# Side-chain swaps in a minibinder for a Eubacteriales macro domain

The target is a macro domain-containing protein from Eubacteriales, and the sequence used here may be just one domain of it.

Target sequence: MNIREEQKDLFVVPQGYYLAHCISGDYALGAGIAKQFVDVYNMRYKLHSQYPIPDGEKYAHVGKAILVDNVFNLVTKPRCFQKPTYETLYDALVDMRDYCEEYDIVKIAMPRIGCGLDRLEWDKVYDMLETVFYTTDIEILICTL

Starting binder, 79 residues: QESPIERIQRDFLRRVLAEAKRNGGDLDELRGLSAKELQRFLARQAFRQLDEDDTVAALLNPKNIKPAAREFREILERQ

Here is the predicted structure of the unmutated complex.
């Protein structure tokens, strides 16, 4: 496992990287970096089309990673107006790691997930990334502005 | 004398055990976990507690989570 940080636009990382970001289970993607995923990937439409919320449910399962194209959508909270917890982020990251190990994905780029609008502390999220990925050969690139 | 990390570990593991017993938890399921599974279980518990007690973040480091898992297995065996 290798985590590094670079001042870099997440949307211009080289080919071969999968991307990761946090979303709410209602697929709102209305704030923060998620709006760029809507603009660049049409992500809201693709989530609804490829992973429809089951009839009778109000949101996708929290604690899961949903892969669309080369983008892991980490579901960390039920609704857009709620906040994630460290537990829900941890569960989503474990789900992503398990997928990466199964499908031999070895390069992930992401922002400082869970921070800013979601108000998790970066030093704790960094420790979480180490905890989840330390047994893997996965390279993690943290893209900051 | 007990180091700060040993005190954090003791207090953390006591809370995990108490919660497992209170919720009708099946301690046999926990006893059956592999070392890796038990470390993941404890990491999840530390993240659950983190919103209320930020000192448990020290246990998320792999060098600290492994001894914590060994101690918790010994605690489970004594139940």
């Amino acid at each position: 496992m290798n985590i590094r940080e670079e001042q870099k636009d997440l949307f211009v990382v080289p080919q071969g990287y999968y991307l990761a970001h946090c979303i709410s289970g209602d697929y709102a993607l209305g704030a923060g970096i998620a709006k760029q995923f809507v603009d660049v990937y049409n992500m809201r439409y693709k989530l609804h089309s490829q992973y429809p919320i089951p009839d009778g449910e109000k949101y996708a399962h929290v604690g899961k990673a949903i892969l669309v194209d080369n983008v892991f959508n980490l579901v960390t909270k039920p609704r857009c107006f709620q906040k994630p917890t460290y537990e829900t982020l941890y569960d989503a990251l474990v789900d992503m790691r398990d997928y990466c190990e199964e499908y031999d994905i070895v390069k992930i780029a992401m922002p400082r997930i869970g921070c800013g609008l979601d108000r998790l502390e970066w030093d704790k999220v960094y420790d979480m990334l180490e905890t989840v990925f330390y047994t893997t050969d996965i390279e993690i690139l943290i893209c900051t502005l | 004398q007990e180091s700060p990390i040993e005190r954090i570990q003791r207090d953390f593991l006591r809370r995990v055990l108490a919660e497992a017993k209170r919720n009708g938890g099946d301690l046999d399921e926990l006893r059956g976990l592999s070392a890796k599974e038990l470390q993941r279980f404890l990491a999840r518990q530390a993240f659950r507690q983190l919103d209320e007690d930020d000192t448990v973040a020290a246990l998320l480091n792999p060098k600290n989570i492994k001894p914590a898992a060994r101690e918790f297995r010994e605690i489970l065996e004594r139940q």

The site is mostly helical. On the target, Y86, Y90 and M128 offer aromatic and nonpolar surface, with acidic E87 and D91, basic R97 and K124, and T131 and Y134 nearby. The starting binder meets it mainly through helix 3, using A43, R44, F47, R48 and L50, with further contacts from L60 and P62.

Every structure and binding outcome here is a computed prediction; none comes from measurement. Each round edits the best design so far, initially the starting binder.

## Round 1

F to L at position 47, placed in the starting binder, shifts predicted binding sharply for the worse. Binder F47, in helix 3, packs against target Y86, Y90 and M128, while the leucine variant has no reliable bound pose. Leucine is still hydrophobic, so the patch probably needs the larger, flat surface of a ring. F47 stays.

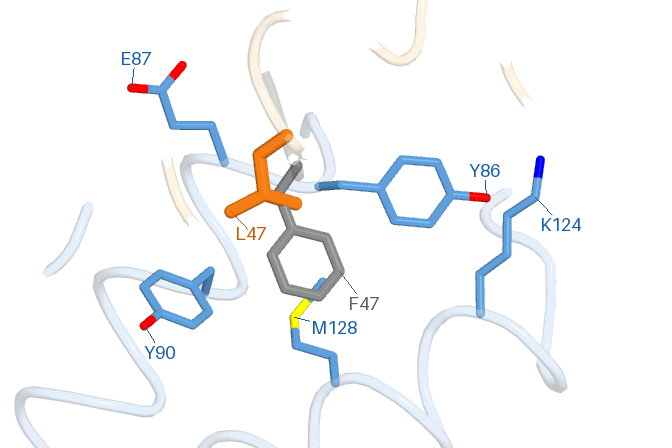
F to L at position 47, with the old side chain gray, the new one orange, and target residues, including Y86, Y90 and M128, blue. These views use one predicted model apiece and draw its polar contacts as dashes; the text goes by what most predictions agree on, which may be fewer bonds.

## Round 2

R to W at position 40, F to R at 47 and K to Y at 66: predicted binding far down against the starting binder. Binder R40 sits near the like charge of target R97, and K66 only grazes target Y134. The variant finds no convincing pose and is dropped. A charge in place of the ring at 47 is a likely cause, though the swaps cannot be separated.

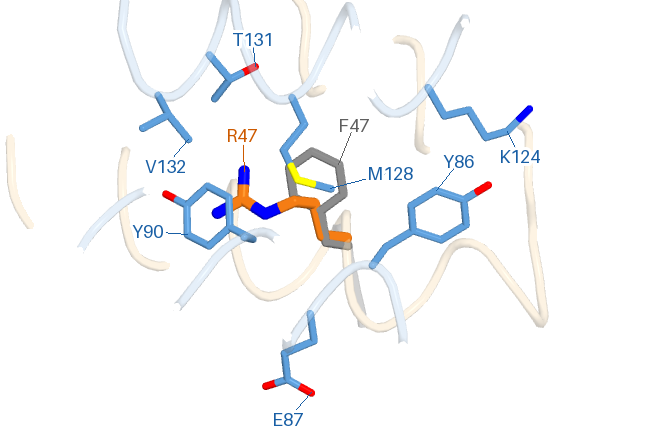
F to R at position 47, overlaid on the earlier pose, near target Y86, Y90 and M128.

## Round 3

With A to K at position 43, R to T at 48 and D to E at 54, predicted binding suffers badly. Binder A43 rests against target Y90, R48 forms a salt bridge with target E87, and D54 brushes target K124. No dependable pose remains. Lysine may crowd Y90, and threonine cannot replace the salt bridge, but neither is tested alone. None is kept.

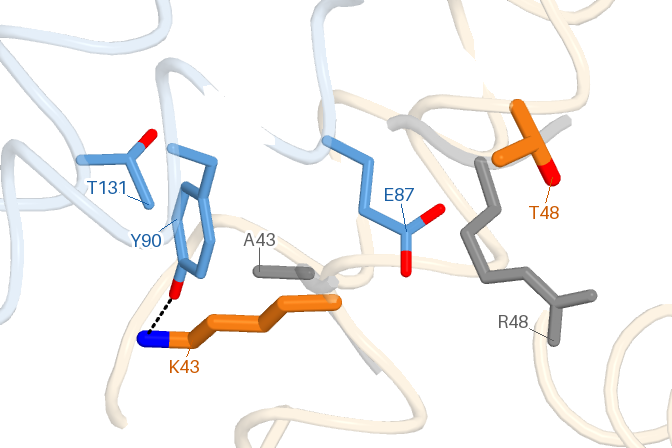
A to K at position 43 and R to T at 48, with target E87, Y90 and T131.

## Round 4

Q to Y at position 39 shifts predicted binding favorably. In helix 3, the glutamine just reaches target Y134; the tyrosine lightly touches both Y134 and target T131. Elsewhere, binder D51 gains a hydrogen bond to the backbone of target E87, L60 packs against target D127, and D54 comes near the like charge of target E121. The ring's own contacts are light, so the gain may reflect how the whole binder settles. Y39 is carried forward.

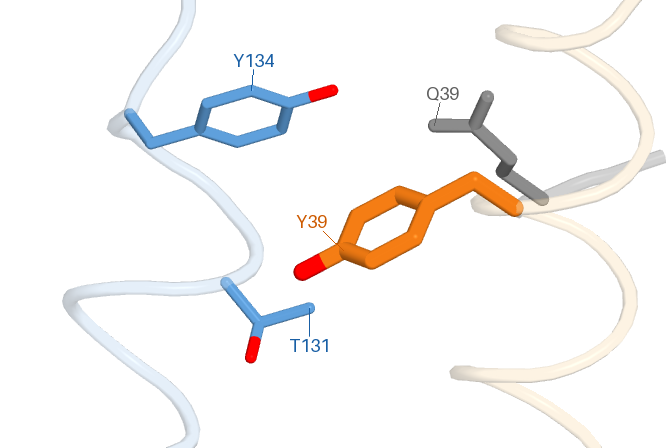
Q to Y at position 39, with target T131 and Y134.

## Round 5

F to T at position 47, R to K at 48 and L to W at 50: predicted binding far below the best design so far. These helix 3 positions supply the ring on the target's tyrosine patch, a salt bridge to target E87, and packing against target Y86 and K124. The variant has no trustworthy pose and is discarded. Losing F47 could suffice, given round 1, and tryptophan may also be too bulky.

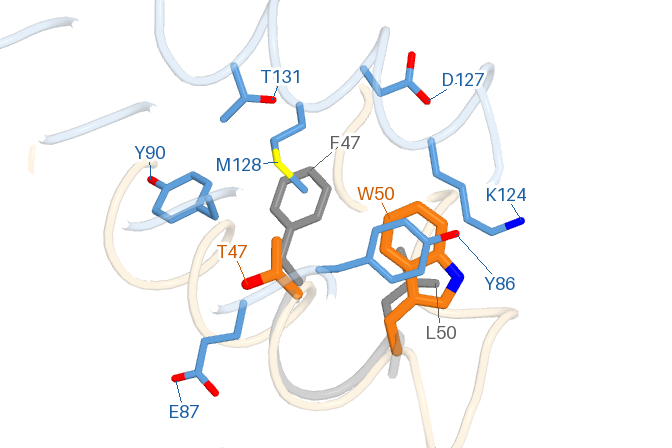
F to T at position 47 and L to W at 50, overlaid on the earlier pose, near target Y86, Y90, K124 and M128.

## Round 6

For K to E at position 36, A to V at 43 and D to F at 54, predicted binding suffers heavily. Binder K36 has no steady partner, A43 lightly touches target Y90 and T131, and D54 lies near target E121. Relieving that acid pairing might seem useful, yet no reliable pose emerges. Valine may crowd the interface, or phenylalanine may suit its charged surroundings poorly. The set is dropped.

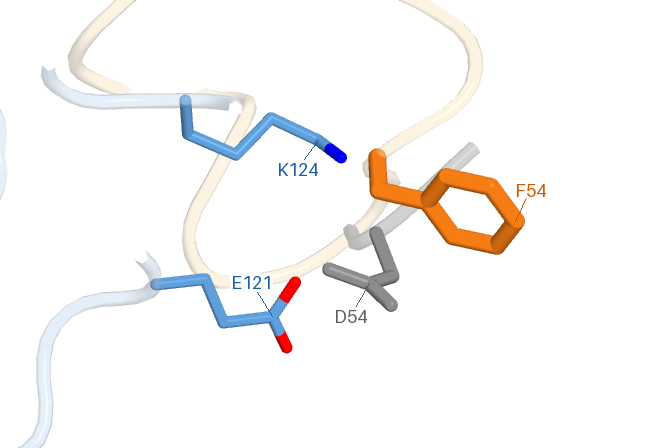
D to F at position 54, with target E121 and K124.

## Round 7

R to D at position 44, F to L at 47 and R to Y at 48, placed in the best design so far, shift predicted binding strongly downward. Binder R44 forms salt bridges with target E87 and D91, and R48 with E87. The swaps remove both positive charges, put an acid opposite acids, and repeat the loss of the ring. Any could explain why no convincing pose survives, and none is kept.

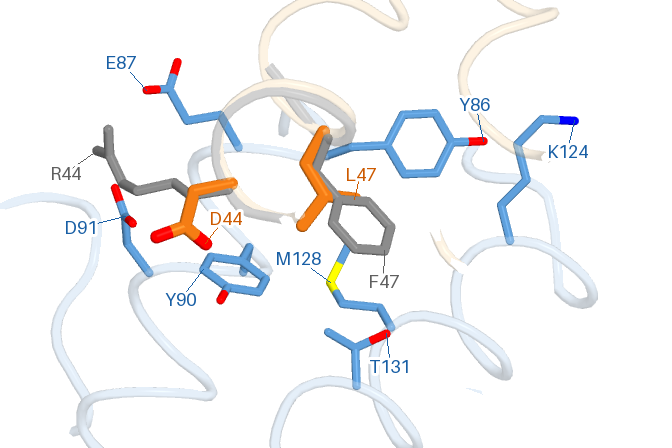
F to L at position 47 and R to D at 44, overlaid on the earlier pose, near target Y86, E87, Y90 and D91.

## Round 8

L to M at position 50, D to G at 51 and D to K at 54: predicted binding steeply down. Binder D51 packs against target T85 and Y86 and hydrogen-bonds to the backbone of Y86 and E87. Glycine has no side chain for this job and tends to loosen helices. The variant lacks a dependable pose and is set aside, though the changes beside target K124 and E121 may share the blame.

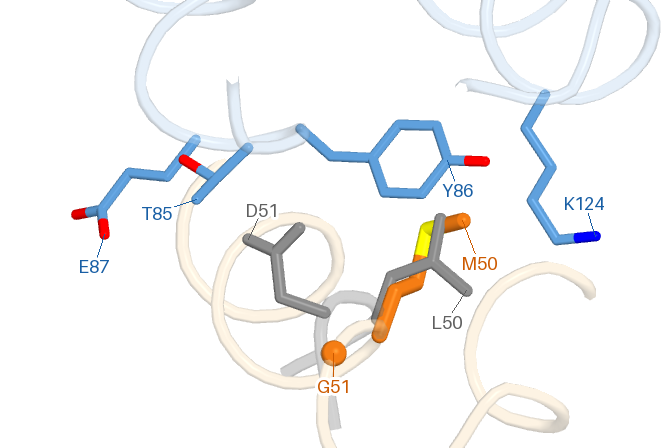
D to G at position 51 and L to M at 50, overlaid on the earlier pose, with target T85, Y86, E87 and K124.

## Round 9

With R to A at position 7, predicted binding improves. Neither residue makes steady contact with the target from helix 1, and binder L60 loses its packing against target D127. The contacts do not explain the gain; an effect on the binder's own fold is possible. A7 is carried forward.

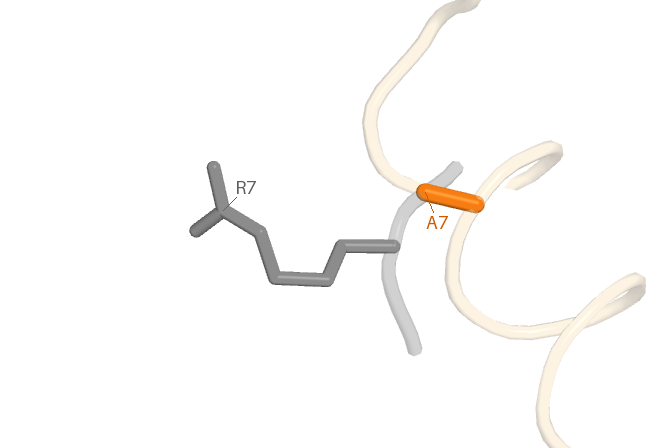
R to A at position 7, with no target residue close enough to draw.

## Round 10

D to E at position 51, placed in the best design so far, shifts predicted binding sharply for the worse. The aspartate hydrogen-bonds to the backbone of target Y86 and E87 despite E87's like charge, whereas the glutamate variant has no reliable pose. Charge is unchanged, so length is the likely issue: an extra methylene could push the carboxylate past its backbone partners. D51 stays.

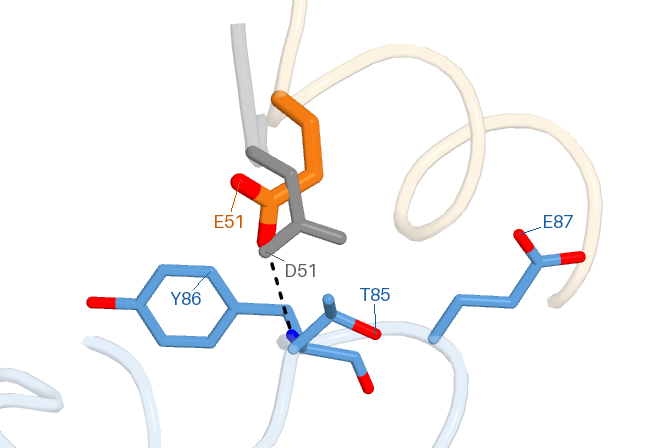
D to E at position 51, with target T85, Y86 and E87.

## Round 11

E to A at position 2, L to T at 60 and P to I at 67: predicted binding up. Positions 2 and 67 make no steady target contact before or after. In helix 4, L60 only skims target D127 and T131, while T60 makes a backbone hydrogen bond with T131. Binder K66 gains a hydrogen bond to target Y134, as Y39 loses packing on Y134 and R40 loses a salt bridge to target D98. No single swap can be credited, and all three are carried forward.

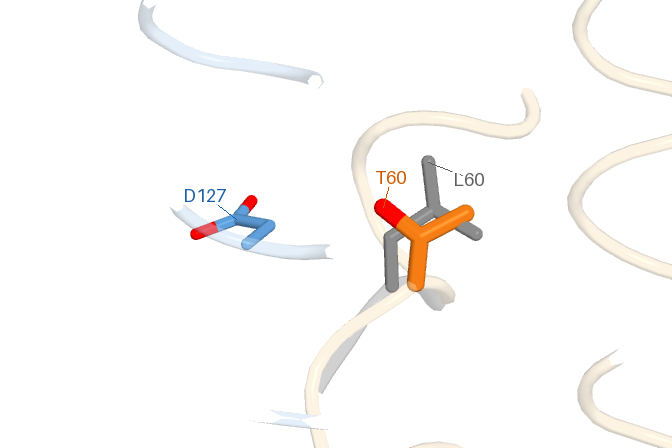
L to T at position 60, with target D127.

## Round 12

On swapping Q to I at position 49, predicted binding is essentially unaffected. Although it lies in helix 3 between interface residues, neither side chain steadily touches the target, so the added hydrophobic surface apparently has no partner there. Q49 stays.

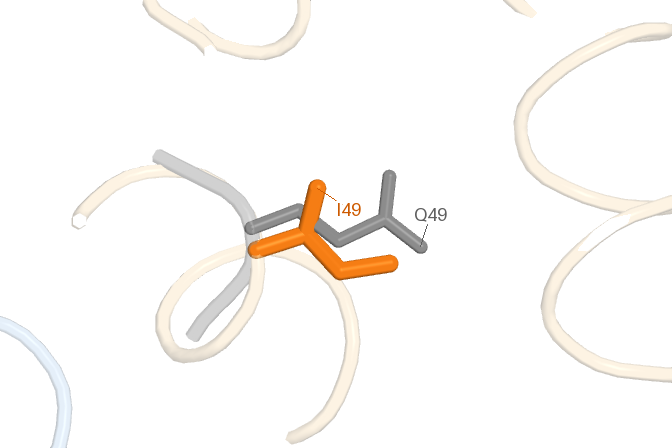
Q to I at position 49, with no target residue close enough to draw.

## Round 13

L to M at position 50, this time alone, shifts predicted binding unfavorably. Both residues pack against target Y86 and K124, and binder R40 even regains its salt bridge to target D98. The contacts do not account for the loss, though branched leucine may fill the space better than flexible methionine. L50 stays.

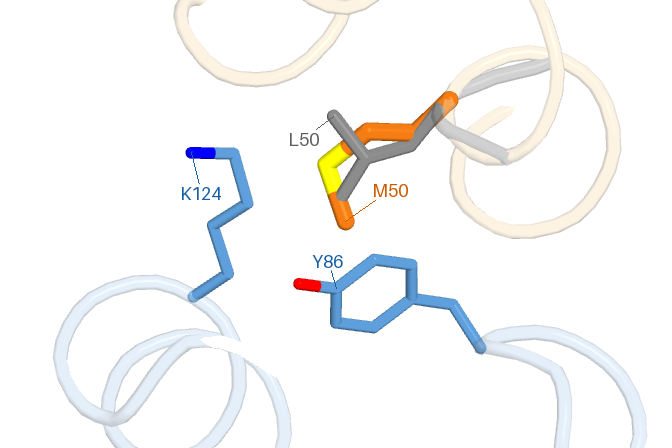
L to M at position 50, with target Y86 and K124.

## Round 14

A to Y at position 43, T to N at 60 and K to V at 66: predicted binding far down. The original residues engage target Y90, T131 and Y134, respectively, and the variant has no credible pose. Tyrosine may not fit where alanine meets Y90, and valine cannot make lysine's hydrogen bond. Every enlargement at 43 has lost, but always alongside other swaps. The set is dropped.

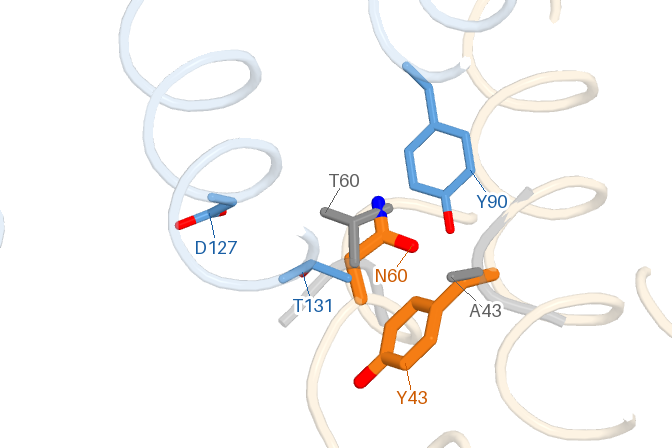
A to Y at position 43 and T to N at 60, with target Y90, D127 and T131.

## Round 15

With Q to R at position 9, D to E at 11 and N to T at 61, predicted binding improves. The helix 1 positions, 9 and 11, have no steady target contact either way. In the loop, N61 grazes target T131, and T61 grazes both T131 and target D127. So small a change neither explains the gain nor singles out a swap. All three are carried forward.

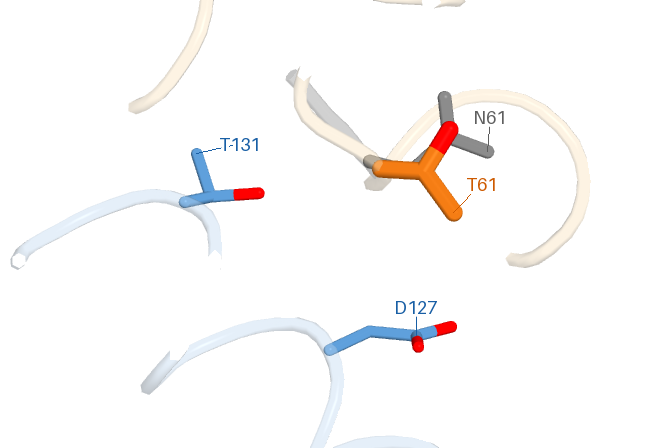
N to T at position 61, with target D127 and T131.

## Round 16

L to R at position 50, placed in the best design so far, shifts predicted binding strongly downward. Leucine packs against target Y86 and K124; arginine keeps only K124 and brings a like charge close to it. Binder F47 also loses target Y86, A43 loses Y90, and Y39 trades T131 for Y134. Binder K36 gains contacts with target E101 and T135, which evidently do not compensate for the disturbed central packing. L50 stays.

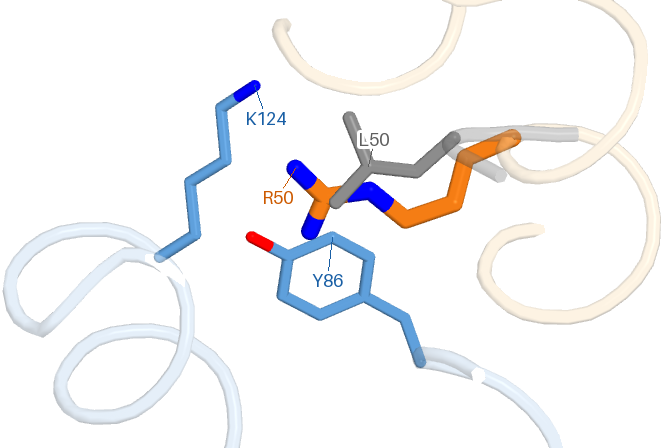
L to R at position 50, with target Y86 and K124.

## Round 17

K to E at position 36, K to E at 63 and A to L at 68: predicted binding about flat. None of these positions steadily contacts the target before or after, and binder R40 picks up target D98 without evident benefit. Tolerance of E36 here suggests that the loss in round 6 came from position 43 or 54, although the background differs. The swaps are not kept.

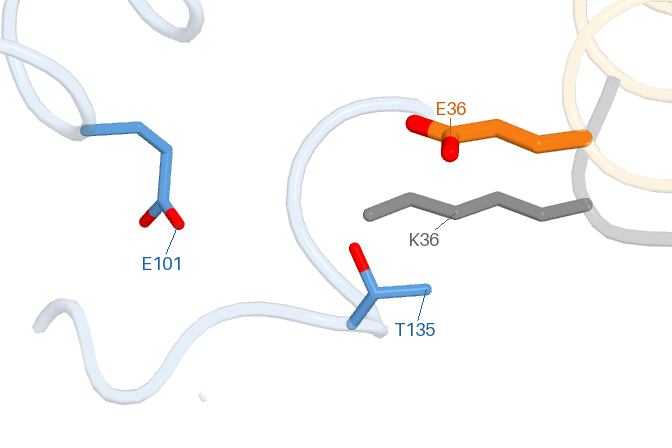
K to E at position 36, with target E101 and T135.

## Round 18

For R to N at position 44, R to E at 48 and D to N at 51, predicted binding suffers greatly. Binder N44 hydrogen-bonds to target Y90 but gives up the salt bridges to target E87 and D91. E48 hardly reaches E87, where arginine packed. N51 hydrogen-bonds to E87 but loses the aspartate's bonds to the target backbone. The central packing of binder A43 and F47 also thins. Together, the new polar contacts seem poor replacements, and the set is dropped.

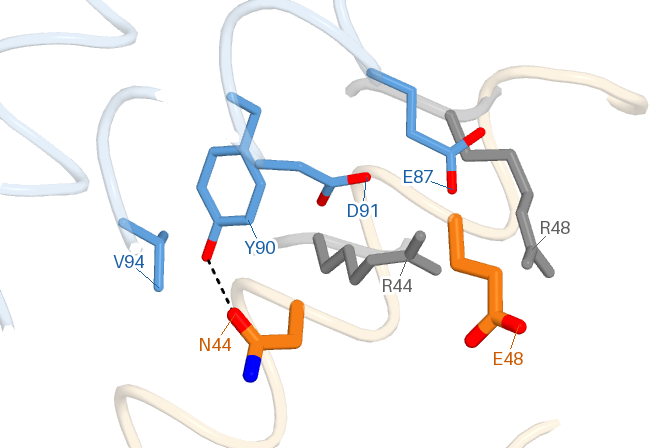
R to N at position 44 and R to E at 48, with target E87, Y90 and D91.

## Round 19

K to E at position 63, on its own, leaves predicted binding about where it was. Neither side chain steadily contacts the target from helix 5. Binder K66 loses its hydrogen bond to target Y134, while Y39 gains packing on Y134 and R40 pairs with target D98. These outer contacts appear interchangeable. K63 stays.

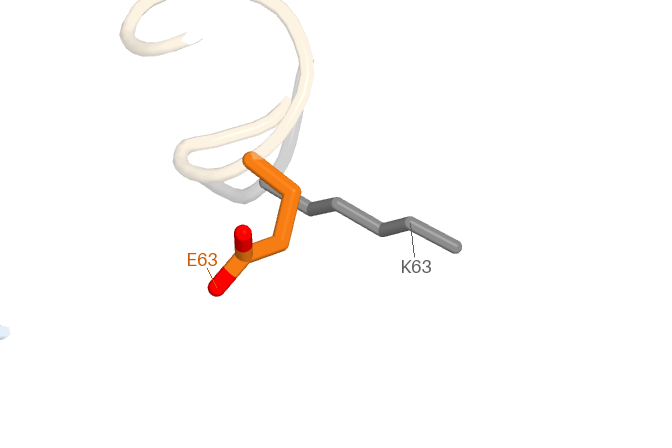
K to E at position 63, with no target residue close enough to draw.

## The resulting design

The best overall is the design from round 15, with a confidently modelled interface and predicted binding far better than the start. It carries A2, A7, R9, E11, Y39, T60, T61 and I67.

Final sequence: QASPIEAIRREFLRRVLAEAKRNGGDLDELRGLSAKELYRFLARQAFRQLDEDDTVAALTTPKNIKIAAREFREILERQ

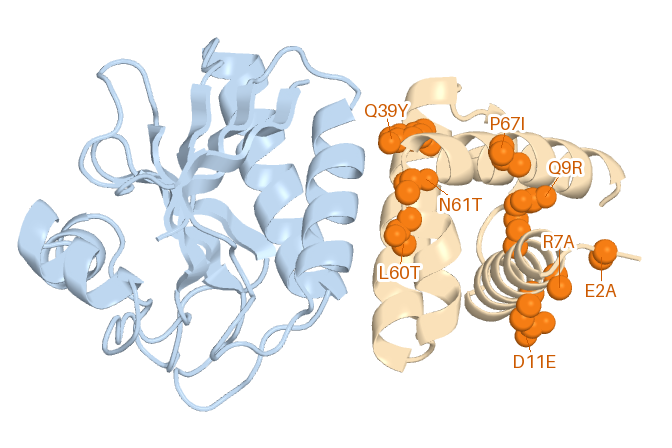
The final complex, with the target pale blue, the binder pale orange, and side chains that differ from the start as orange spheres.

## What this target wants from a binder

The predictions favor a helix with a precisely fitted center. Single swaps give the firmest evidence: phenylalanine at binder position 47 against target Y86, Y90, M128 and T131; leucine at 50 against target Y86 and K124; and a short aspartate at 51 bonding to the backbone of target Y86 and E87. Even conservative replacements lower predicted binding at each.

Combined swaps suggest, less firmly, keeping alanine at 43 against target Y90, arginine at 44 for target E87 and D91, and arginine at 48 alongside E87.

At the edge, the predictions favor tyrosine at 39, which in the final model packs against target T131 and hydrogen-bonds to its backbone. Binder T60, P62 and K66 also engage the target's T131 and Y134 region, while binder R40 pairs with target E101 and D54 with target K124, though their individual worth is untested.

The changes to avoid, by these predictions, are losing the ring at 47, putting a positive charge at 50, lengthening the acid at 51, and probably adding bulk at 43 or removing the arginines facing the target's acids. Binder positions 49 and 63 tolerate the swaps tried, and some predicted gains arise away from the interface, for reasons the contacts do not reveal.